A tryptophan sits in a loop of the DUF6318 domain-containing protein from Mumia, among tyrosines and a leucine, on a surface that also carries several arginines. That protein is our target, and the starting design is a 64-residue minibinder.

Target sequence: MTRVGTALAAAVALLSVGACTGEEPAGGDPTTSAPSPRATPSPTPTPAAPTIPPEATEHSADGAAAFVKYYYSAMRYSAMTGDGAILLAASTEECDTCAAMAAYDTKLHKAGGGYEDLPWSPTVTTSQAERDYFVVTTAVTTTPYRYKRRADSPWIEVSPKKRMHLFRVRDTSEGWKVIHLTEQARVPK

Starting binder: NFEDILDDVLDELIKEFGPQAVAYVKFKVPDEYIDVDTDAIEDEELREELKEKVKEVLEKYKSQ

Folding the sequences together gives this model.
């Protein structure tokens, strides 16, 4: 079934409904204008887009592993900027999780929210060739991070967790792409 | 107030599993129904863990 398109379209539609409410910049507080002379500011620079490392161009278990580490950088960029184009370019259309992550990042950013950082620290635990793709597993942690749903929302604080991810990746004529990303049951703790 | 409930479910899943977990639930309109997407998660133990987490969040709204 078209789970990626269906879930994403419905989730995006529902999430976008909440994007335009609860603005409380100044919440009716007129005295917040005191910092007028401060650096009210130039636009904040966009973080640099990640680039695919040379190791990730080889059709091998090592190339697949290097690509998966790069993919975490693409996920981080998408989360921090709301621009999922790099993440999606590294993903196939069949990757439901990939599409859902990109869409959610865009939704948060359009509402004035988003991730302040997403500090993935992956370690590749296995990388194995299969018939039509490679399977790469990772043990991944973060340091603490936070995001918000809208500009006027409180920050949501996320404590460090340890997770296991599994990636199925395919080396296509357009380079490596993630075809499936999922969570493993085994948690290192 | 279905949108608030969905947002809370997603926040709890992100806090527990990370940002990719936004893909682990689906919902049905017009039934306003939230469930774990069994096709997105191959491991049965993880599916049950996610189902329990979703259930915990939804129970916060039963008394409203």
């Amino acid at each position: 079934m078209t789970r990626v398109g269906t879930a994403l379209a419905a989730a995006v539609a529902l999430l976008s409904v909440g994007a335009c409410t609860g603005e409380e910049p100044a919440g009716g507080d007129p005295t917040t204008s005191a910092p007028s002379p401060r650096a009210t500011p130039s636009p904040t620079p966009t973080p640099a887009a990640p680039t695919i490392p040379p190791e990730a161009t080889e059709h091998s278990a090592d190339g697949a592993a290097a690509f998966v580490k790069y993919y975490y950088s693409a996920m981080r960029y998408s989360a921090m900027t709301g621009d999922g184009a790099i993440l999606l370019a590294a993903s196939t259309e069949e990757c439901d999780t990939c599409a859902a992550m990109a869409a959610y990042d865009t939704k948060l950013h359009k509402a004035g929210g988003g991730y302040e950082d997403l500090p993935w620290s992956p370690t590749v635990t296995t990388s194995q060739a299969e018939r039509d793709y490679f399977v790469v597993t990772t043990a991944v942690t973060t340091t603490p991070y936070r995001y918000k749903r809208r500009a006027d929302s409180p920050w949501i604080e996320v404590s460090p967790k340890k997770r296991m991810h599994l990636f199925r990746v395919r080396d296509t004529s357009e380079g490596w792409k993630v075809i499936h990303l999922t969570e493993q049951a085994r948690v290192p703790k | 107030n279905f949108e608030d409930i969905l947002d809370d479910v997603l926040d709890e899943l992100i806090k527990e599993f990370g940002p990719q977990a936004v893909a682990y639930v689906k919902f049905k309109v017009p039934d306003e129904y939230i469930d774990v997407d069994t096709d997105a998660i191959e491991d049965e133990e993880l599916r049950e863990e996610l189902k329990e987490k979703v259930k915990e969040v939804l129970e916060k709204y039963k008394s409203q």

All structures and outcomes here are computational predictions, not experimental measurements. Each variant is compared with the parent sequence, the best design up to that point. Substitutions are always in the binder.

Is the E3L, A23D variant expected to keep, gain or lose binding? It is likely to lose a great deal, and the model cannot place it reliably. Binder E3 had no lasting contact, while A23, in the second helix, rested against target T97. A larger, charged side chain may not fit there, though the paired change leaves the cause open.

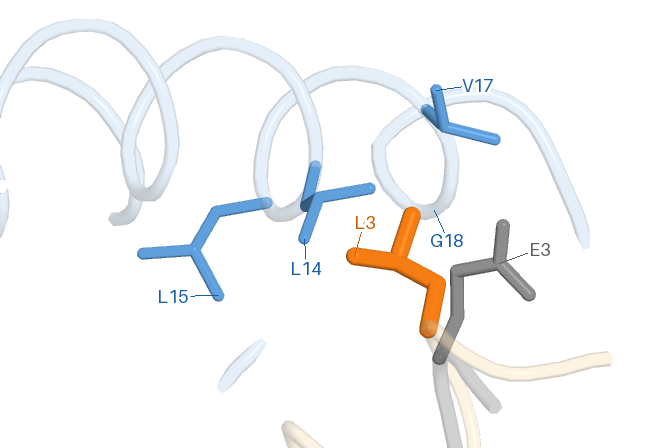
E3L laid onto the parent's pose near target L14, L15, V17 and G18, with the old side chain gray, the new one orange and target residues blue. Each close-up shows one of several predicted models, with close polar atoms joined by dashes; the description keeps to bonds found in a majority of the models.

Is I14Y with D39E a predicted gain or loss? Seemingly a large loss, again without a dependable pose. Binder I14, in the first helix, lay against target Y104 and Y147, and tyrosine may be too bulky for that space. The loop residue D39 made no regular contact.

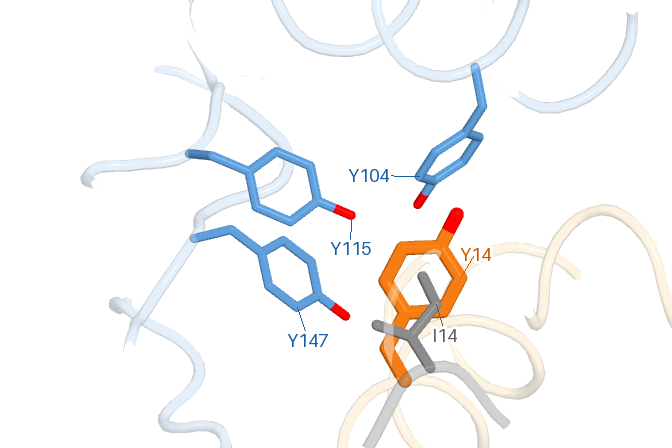
I14Y with target Y104, Y115 and Y147.

If the Q20D, D39E variant were made, would it lose grip? No, its predicted grip tightens, and it becomes the parent. Binder Q20 touched target M101 and hydrogen-bonded to H165 and E183. Aspartate keeps the H165 bond and settles against that ring, despite the nearby negative charge of E183. Binder E39 only grazes target H180, while Y24 gains contact with target T182. Since D39E is tolerated here, I14Y looks the likelier cause of the previous loss.

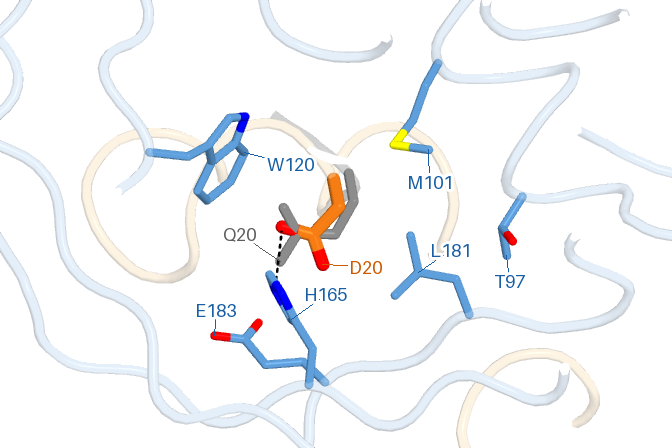
Q20D with target T97, M101, W120, H165, L181 and E183.

Is K15P with F17M predicted to be beneficial, detrimental or neutral? Detrimental. Both sit in the first helix. K15 lay on target I156, whereas proline merely brushes V158 and K161. M17 packs against target E183, which phenylalanine hardly reached, but binder I14 leaves target Y104 and D20 loses its packing on H165. Proline lacks a backbone NH and may disturb the helix.

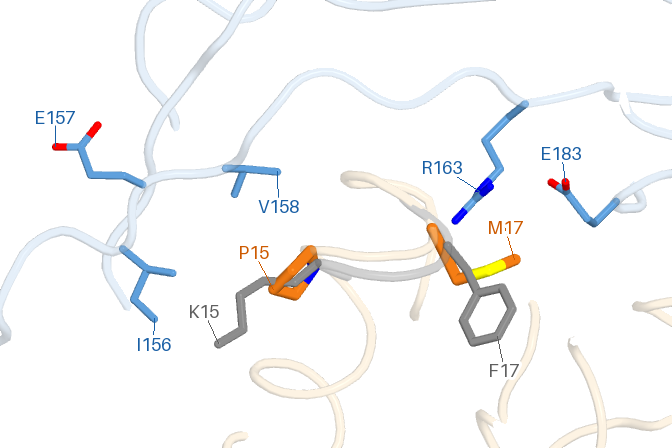
K15P and F17M with target I156, E157, V158, R163 and E183.

What is expected of binding with P30L and E39D? A likely gain, so both are carried forward, returning position 39 to its original aspartate. Loop position 30 stays clear of the target, and either acid at 39 just skims target H180. Binder E16 gains a salt bridge to target K161, but the substituted residues' own contacts do not explain the improvement.

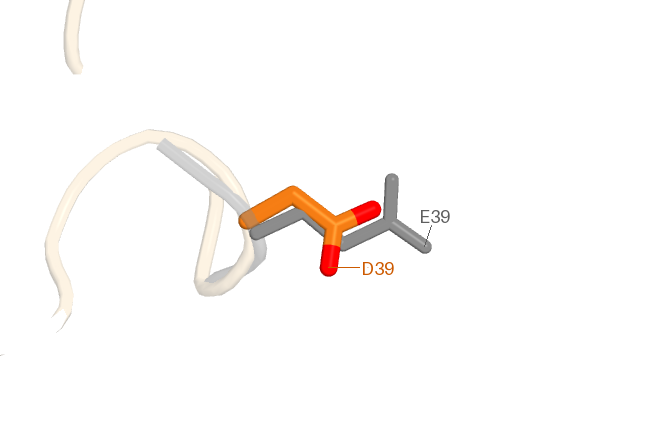
E39D, with no target residue close enough to draw.

Does F17M with P19Y come out as a gain or a loss? The model suggests a loss. P19, in the second helix, nestled among target Y115, L118, W120 and Y145. Tyrosine reaches further, to M101 and Y104, and hydrogen-bonds to D105 and, through the backbone, to Y145. M17 adds a backbone bond to target R163 and packs on E183. Yet binder E16 loses its K161 salt bridge and A23 leaves target T97, so the new contacts may come at the expense of the surrounding fit.

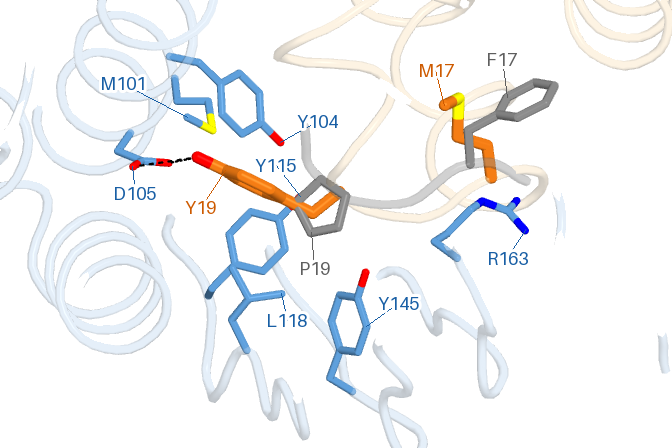
P19Y and F17M with target M101, Y104, D105, Y115, L118, Y145 and R163.

Would the K15P, P19Y variant lose grip? Yes, its modelled grip loosens. P15 sits on target I156, which lysine only grazes in this parent, and Y19 again extends to target D105. The salt bridge from binder E16 to target K161 disappears, as does binder Y24's contact with target T182.

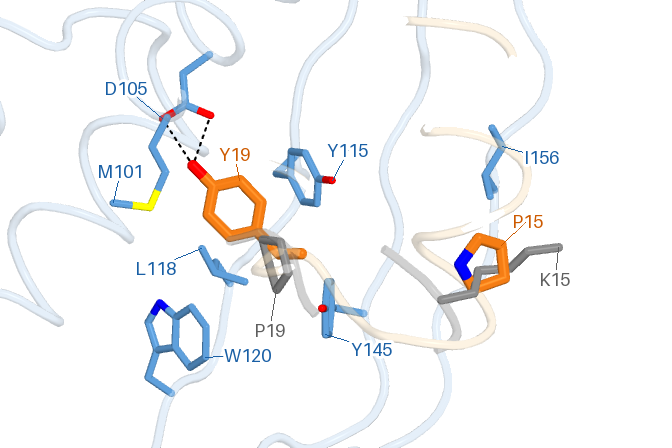
P19Y and K15P with target M101, D105, Y115, L118, W120, Y145 and I156.

Should D20T with E42H help, hurt or change nothing? It is predicted to hurt. Threonine trades the aspartate's hydrogen bond to target H165 for packing on M101 and W120. In the binder's loop, E42 formed a salt bridge with target R168, which histidine scarcely touches, and neighboring D43 lets go of target Q184 and A185. Losing that charge pair is a plausible cost, though neither substitution is isolated.

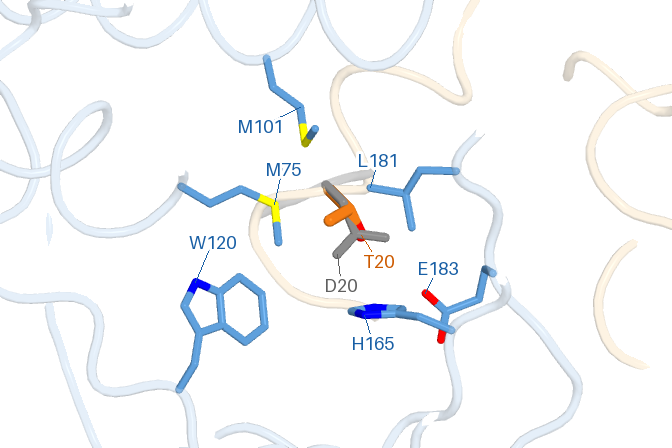
D20T with target M75, M101, W120, H165, L181 and E183.

Will F17Y with D20N keep, gain or lose binding? It is expected to gain, and becomes the parent. Y17 lies against target R163, which F17 only brushed, and aromatic rings pair well with arginine's flat, charged tip. N20 gives up target H165 for M101 and removes the negative charge beside E183. Binder Y24 now hydrogen-bonds to the E183 side chain instead of its backbone. Either substitution, or both, could account for the gain.

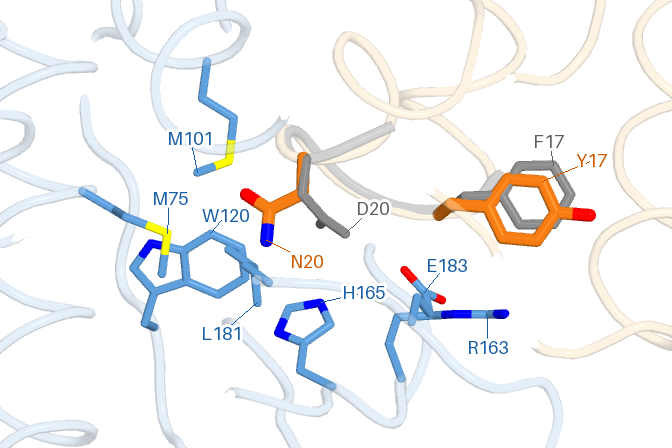
D20N and F17Y with target M75, M101, W120, R163, H165, L181 and E183.

Is Y17M with P19Y a gain or a loss for binding? A large predicted loss. Methionine makes only glancing contact with target R163, where the ring had packed. Y19 bonds to target D105 as before, while binder N20 leaves target M101 and E16 loses its K161 salt bridge.

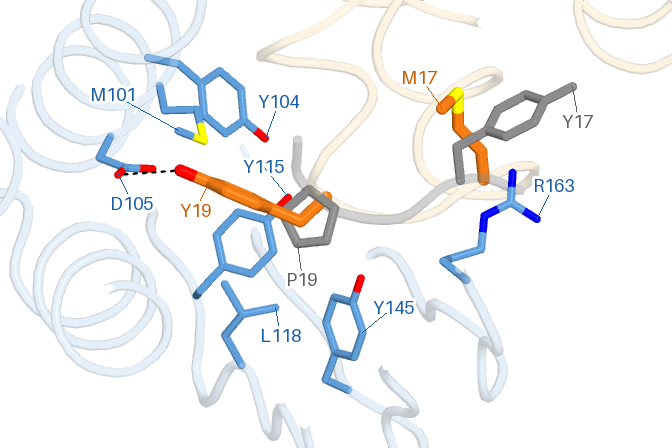
P19Y and Y17M with target M101, Y104, D105, Y115, L118, Y145 and R163.

Would P19Y with I34A lose its hold? Yes, the computed hold is much weaker. Y19 spreads beyond proline's pocket to target M75 and A79, and binder N20 shifts from target M101 to H165. Position 34, in a binder strand, has no lasting target contact with either residue, although trimming it could weaken the binder's own fold.

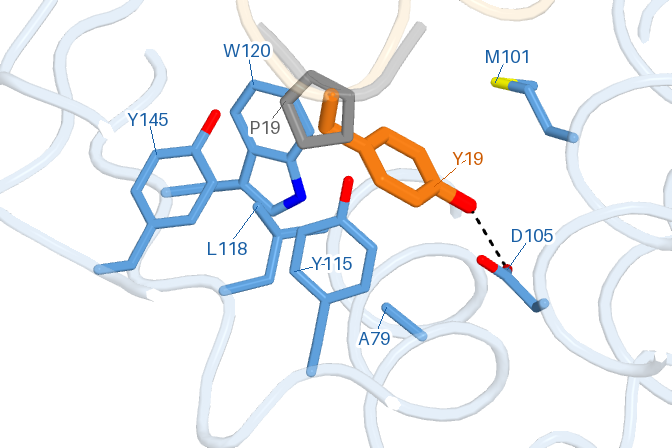
P19Y with target A79, M101, D105, Y115, L118, W120 and Y145.

Is P19Y with N20D expected to be beneficial, detrimental or neutral? Strongly detrimental. Y19 again reaches target D105. Where asparagine touched target M101, D20 meets W120, bonds to H165 and pairs with R163, but brings its charge close to E183. Binder E42 loses its bond to target H180, and E16 its salt bridge to K161.

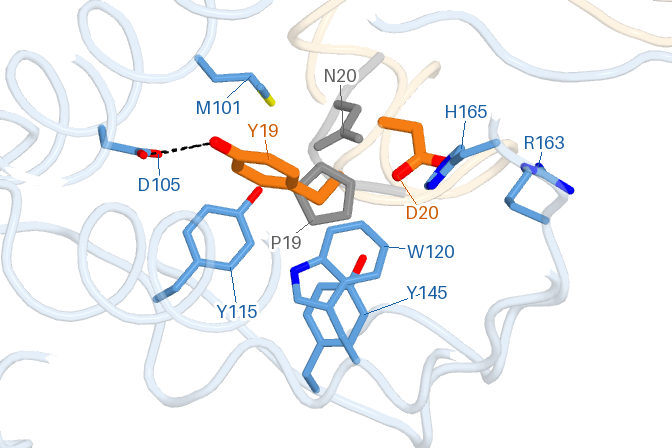
P19Y and N20D with target M101, D105, Y115, W120, Y145, R163 and H165.

On the present parent, should K15P with P19Y keep, gain or lose binding? It is likely to lose heavily. Position 15 swaps packing on target I156 for a backbone bond to S159, Y19 pushes toward target M75 and A79, and binder D7 loses its salt bridge to target R149. Every P19Y variant so far has done worse and broken the E16 salt bridge to target K161. That suggests proline fits this pocket better, although tyrosine is never tested alone.

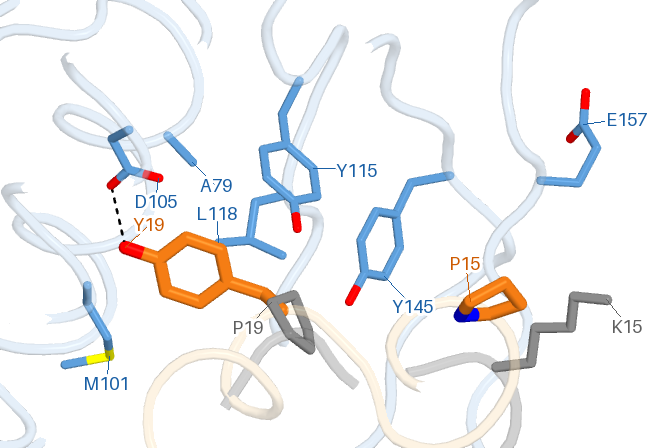
P19Y and K15P with target A79, M101, D105, Y115, L118, Y145 and E157.

Does the model see N20A with I41D as a gain or a loss? Seemingly a loss, with a shifted pose. Alanine only skims target M101, where asparagine packed, and loop residue 41 gives up its faint contact with target T182 and E183. Binder Y17 no longer packs on target R163, nor P19 on Y145. The two substitutions may leave too little to steady the binder.

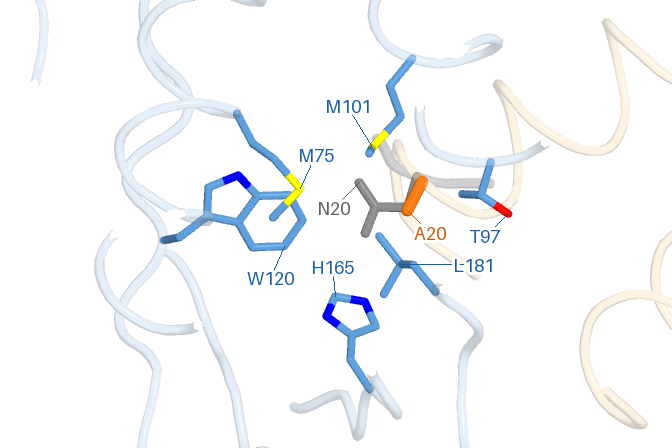
N20A with target M75, T97, M101, W120, H165 and L181.

Would the I14A, I34A variant lose grip? Yes, it is predicted to loosen. A14 still meets target Y147 and position 34 stays off the interface, but the binder moves: D7 loses its salt bridge to target R149, and L10 leaves target Y104. Together with I14Y, this hints that position 14 needs a medium-sized side chain, though I34A may contribute.

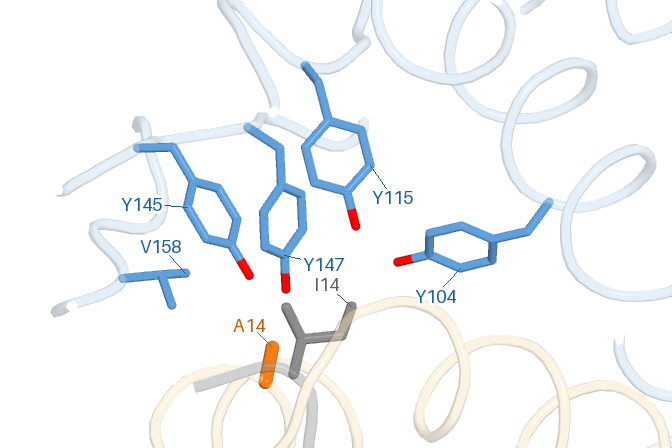
I14A with target Y104, Y115, Y145, Y147 and V158.

Is D11M with A23H predicted to help, hurt or make no difference? It hurts greatly, and no trustworthy pose emerges. Binder D11 hydrogen-bonded to target Y147, paired with R149 and touched I156, and methionine cannot supply that charge. Histidine, like aspartate earlier, may overfill the space that binder A23 occupies against target T97.

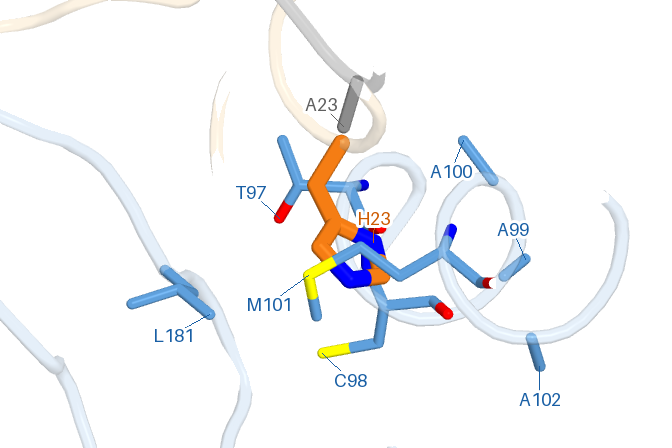
A23H laid onto the parent's pose near target T97, C98, A99, A100, M101, A102 and L181.

The best design overall is the F17Y, D20N variant, which differs from the start by F17Y, Q20N and P30L. Its predicted binding is far better than the starting design's, and the model places it with confidence.

Final binder: NFEDILDDVLDELIKEYGPNAVAYVKFKVLDEYIDVDTDAIEDEELREELKEKVKEVLEKYKSQ

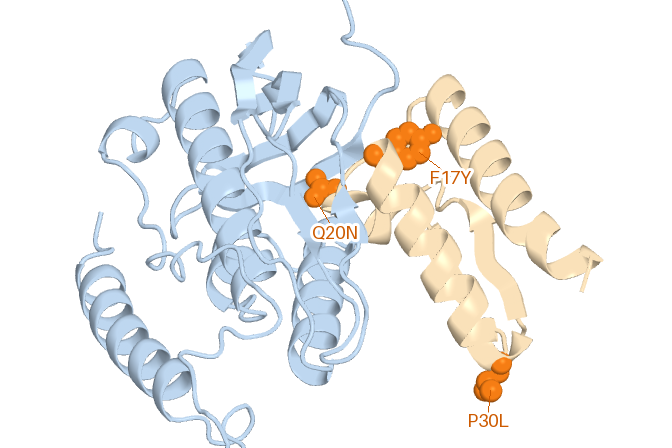
The final complex, with the target pale blue, the binder pale orange and side chains that differ from the start as orange spheres.

The predictions favor a binder with compact side chains in the middle of the interface and acidic ones around it. Binder D7, D8 and D11 meet target R149, E16 meets K161, E42 meets R168, and E45 meets R186. Between them, the preferred design puts L10 and V22 on target Y104, isoleucine at 14 on Y147, and proline at 19 in the W120 pocket. It has tyrosine at 17 against target R163, a neutral asparagine at 20 against M101, a small alanine at 23 against T97, and Y24 and L46 on E183.

Because the substitutions come in pairs, the cautions are inferences. The predictions argue against enlarging binder positions 14, 19 or 23, shrinking 14 or 20 to alanine, placing proline at 15 or methionine at 17, and removing the acids at 11 and 42.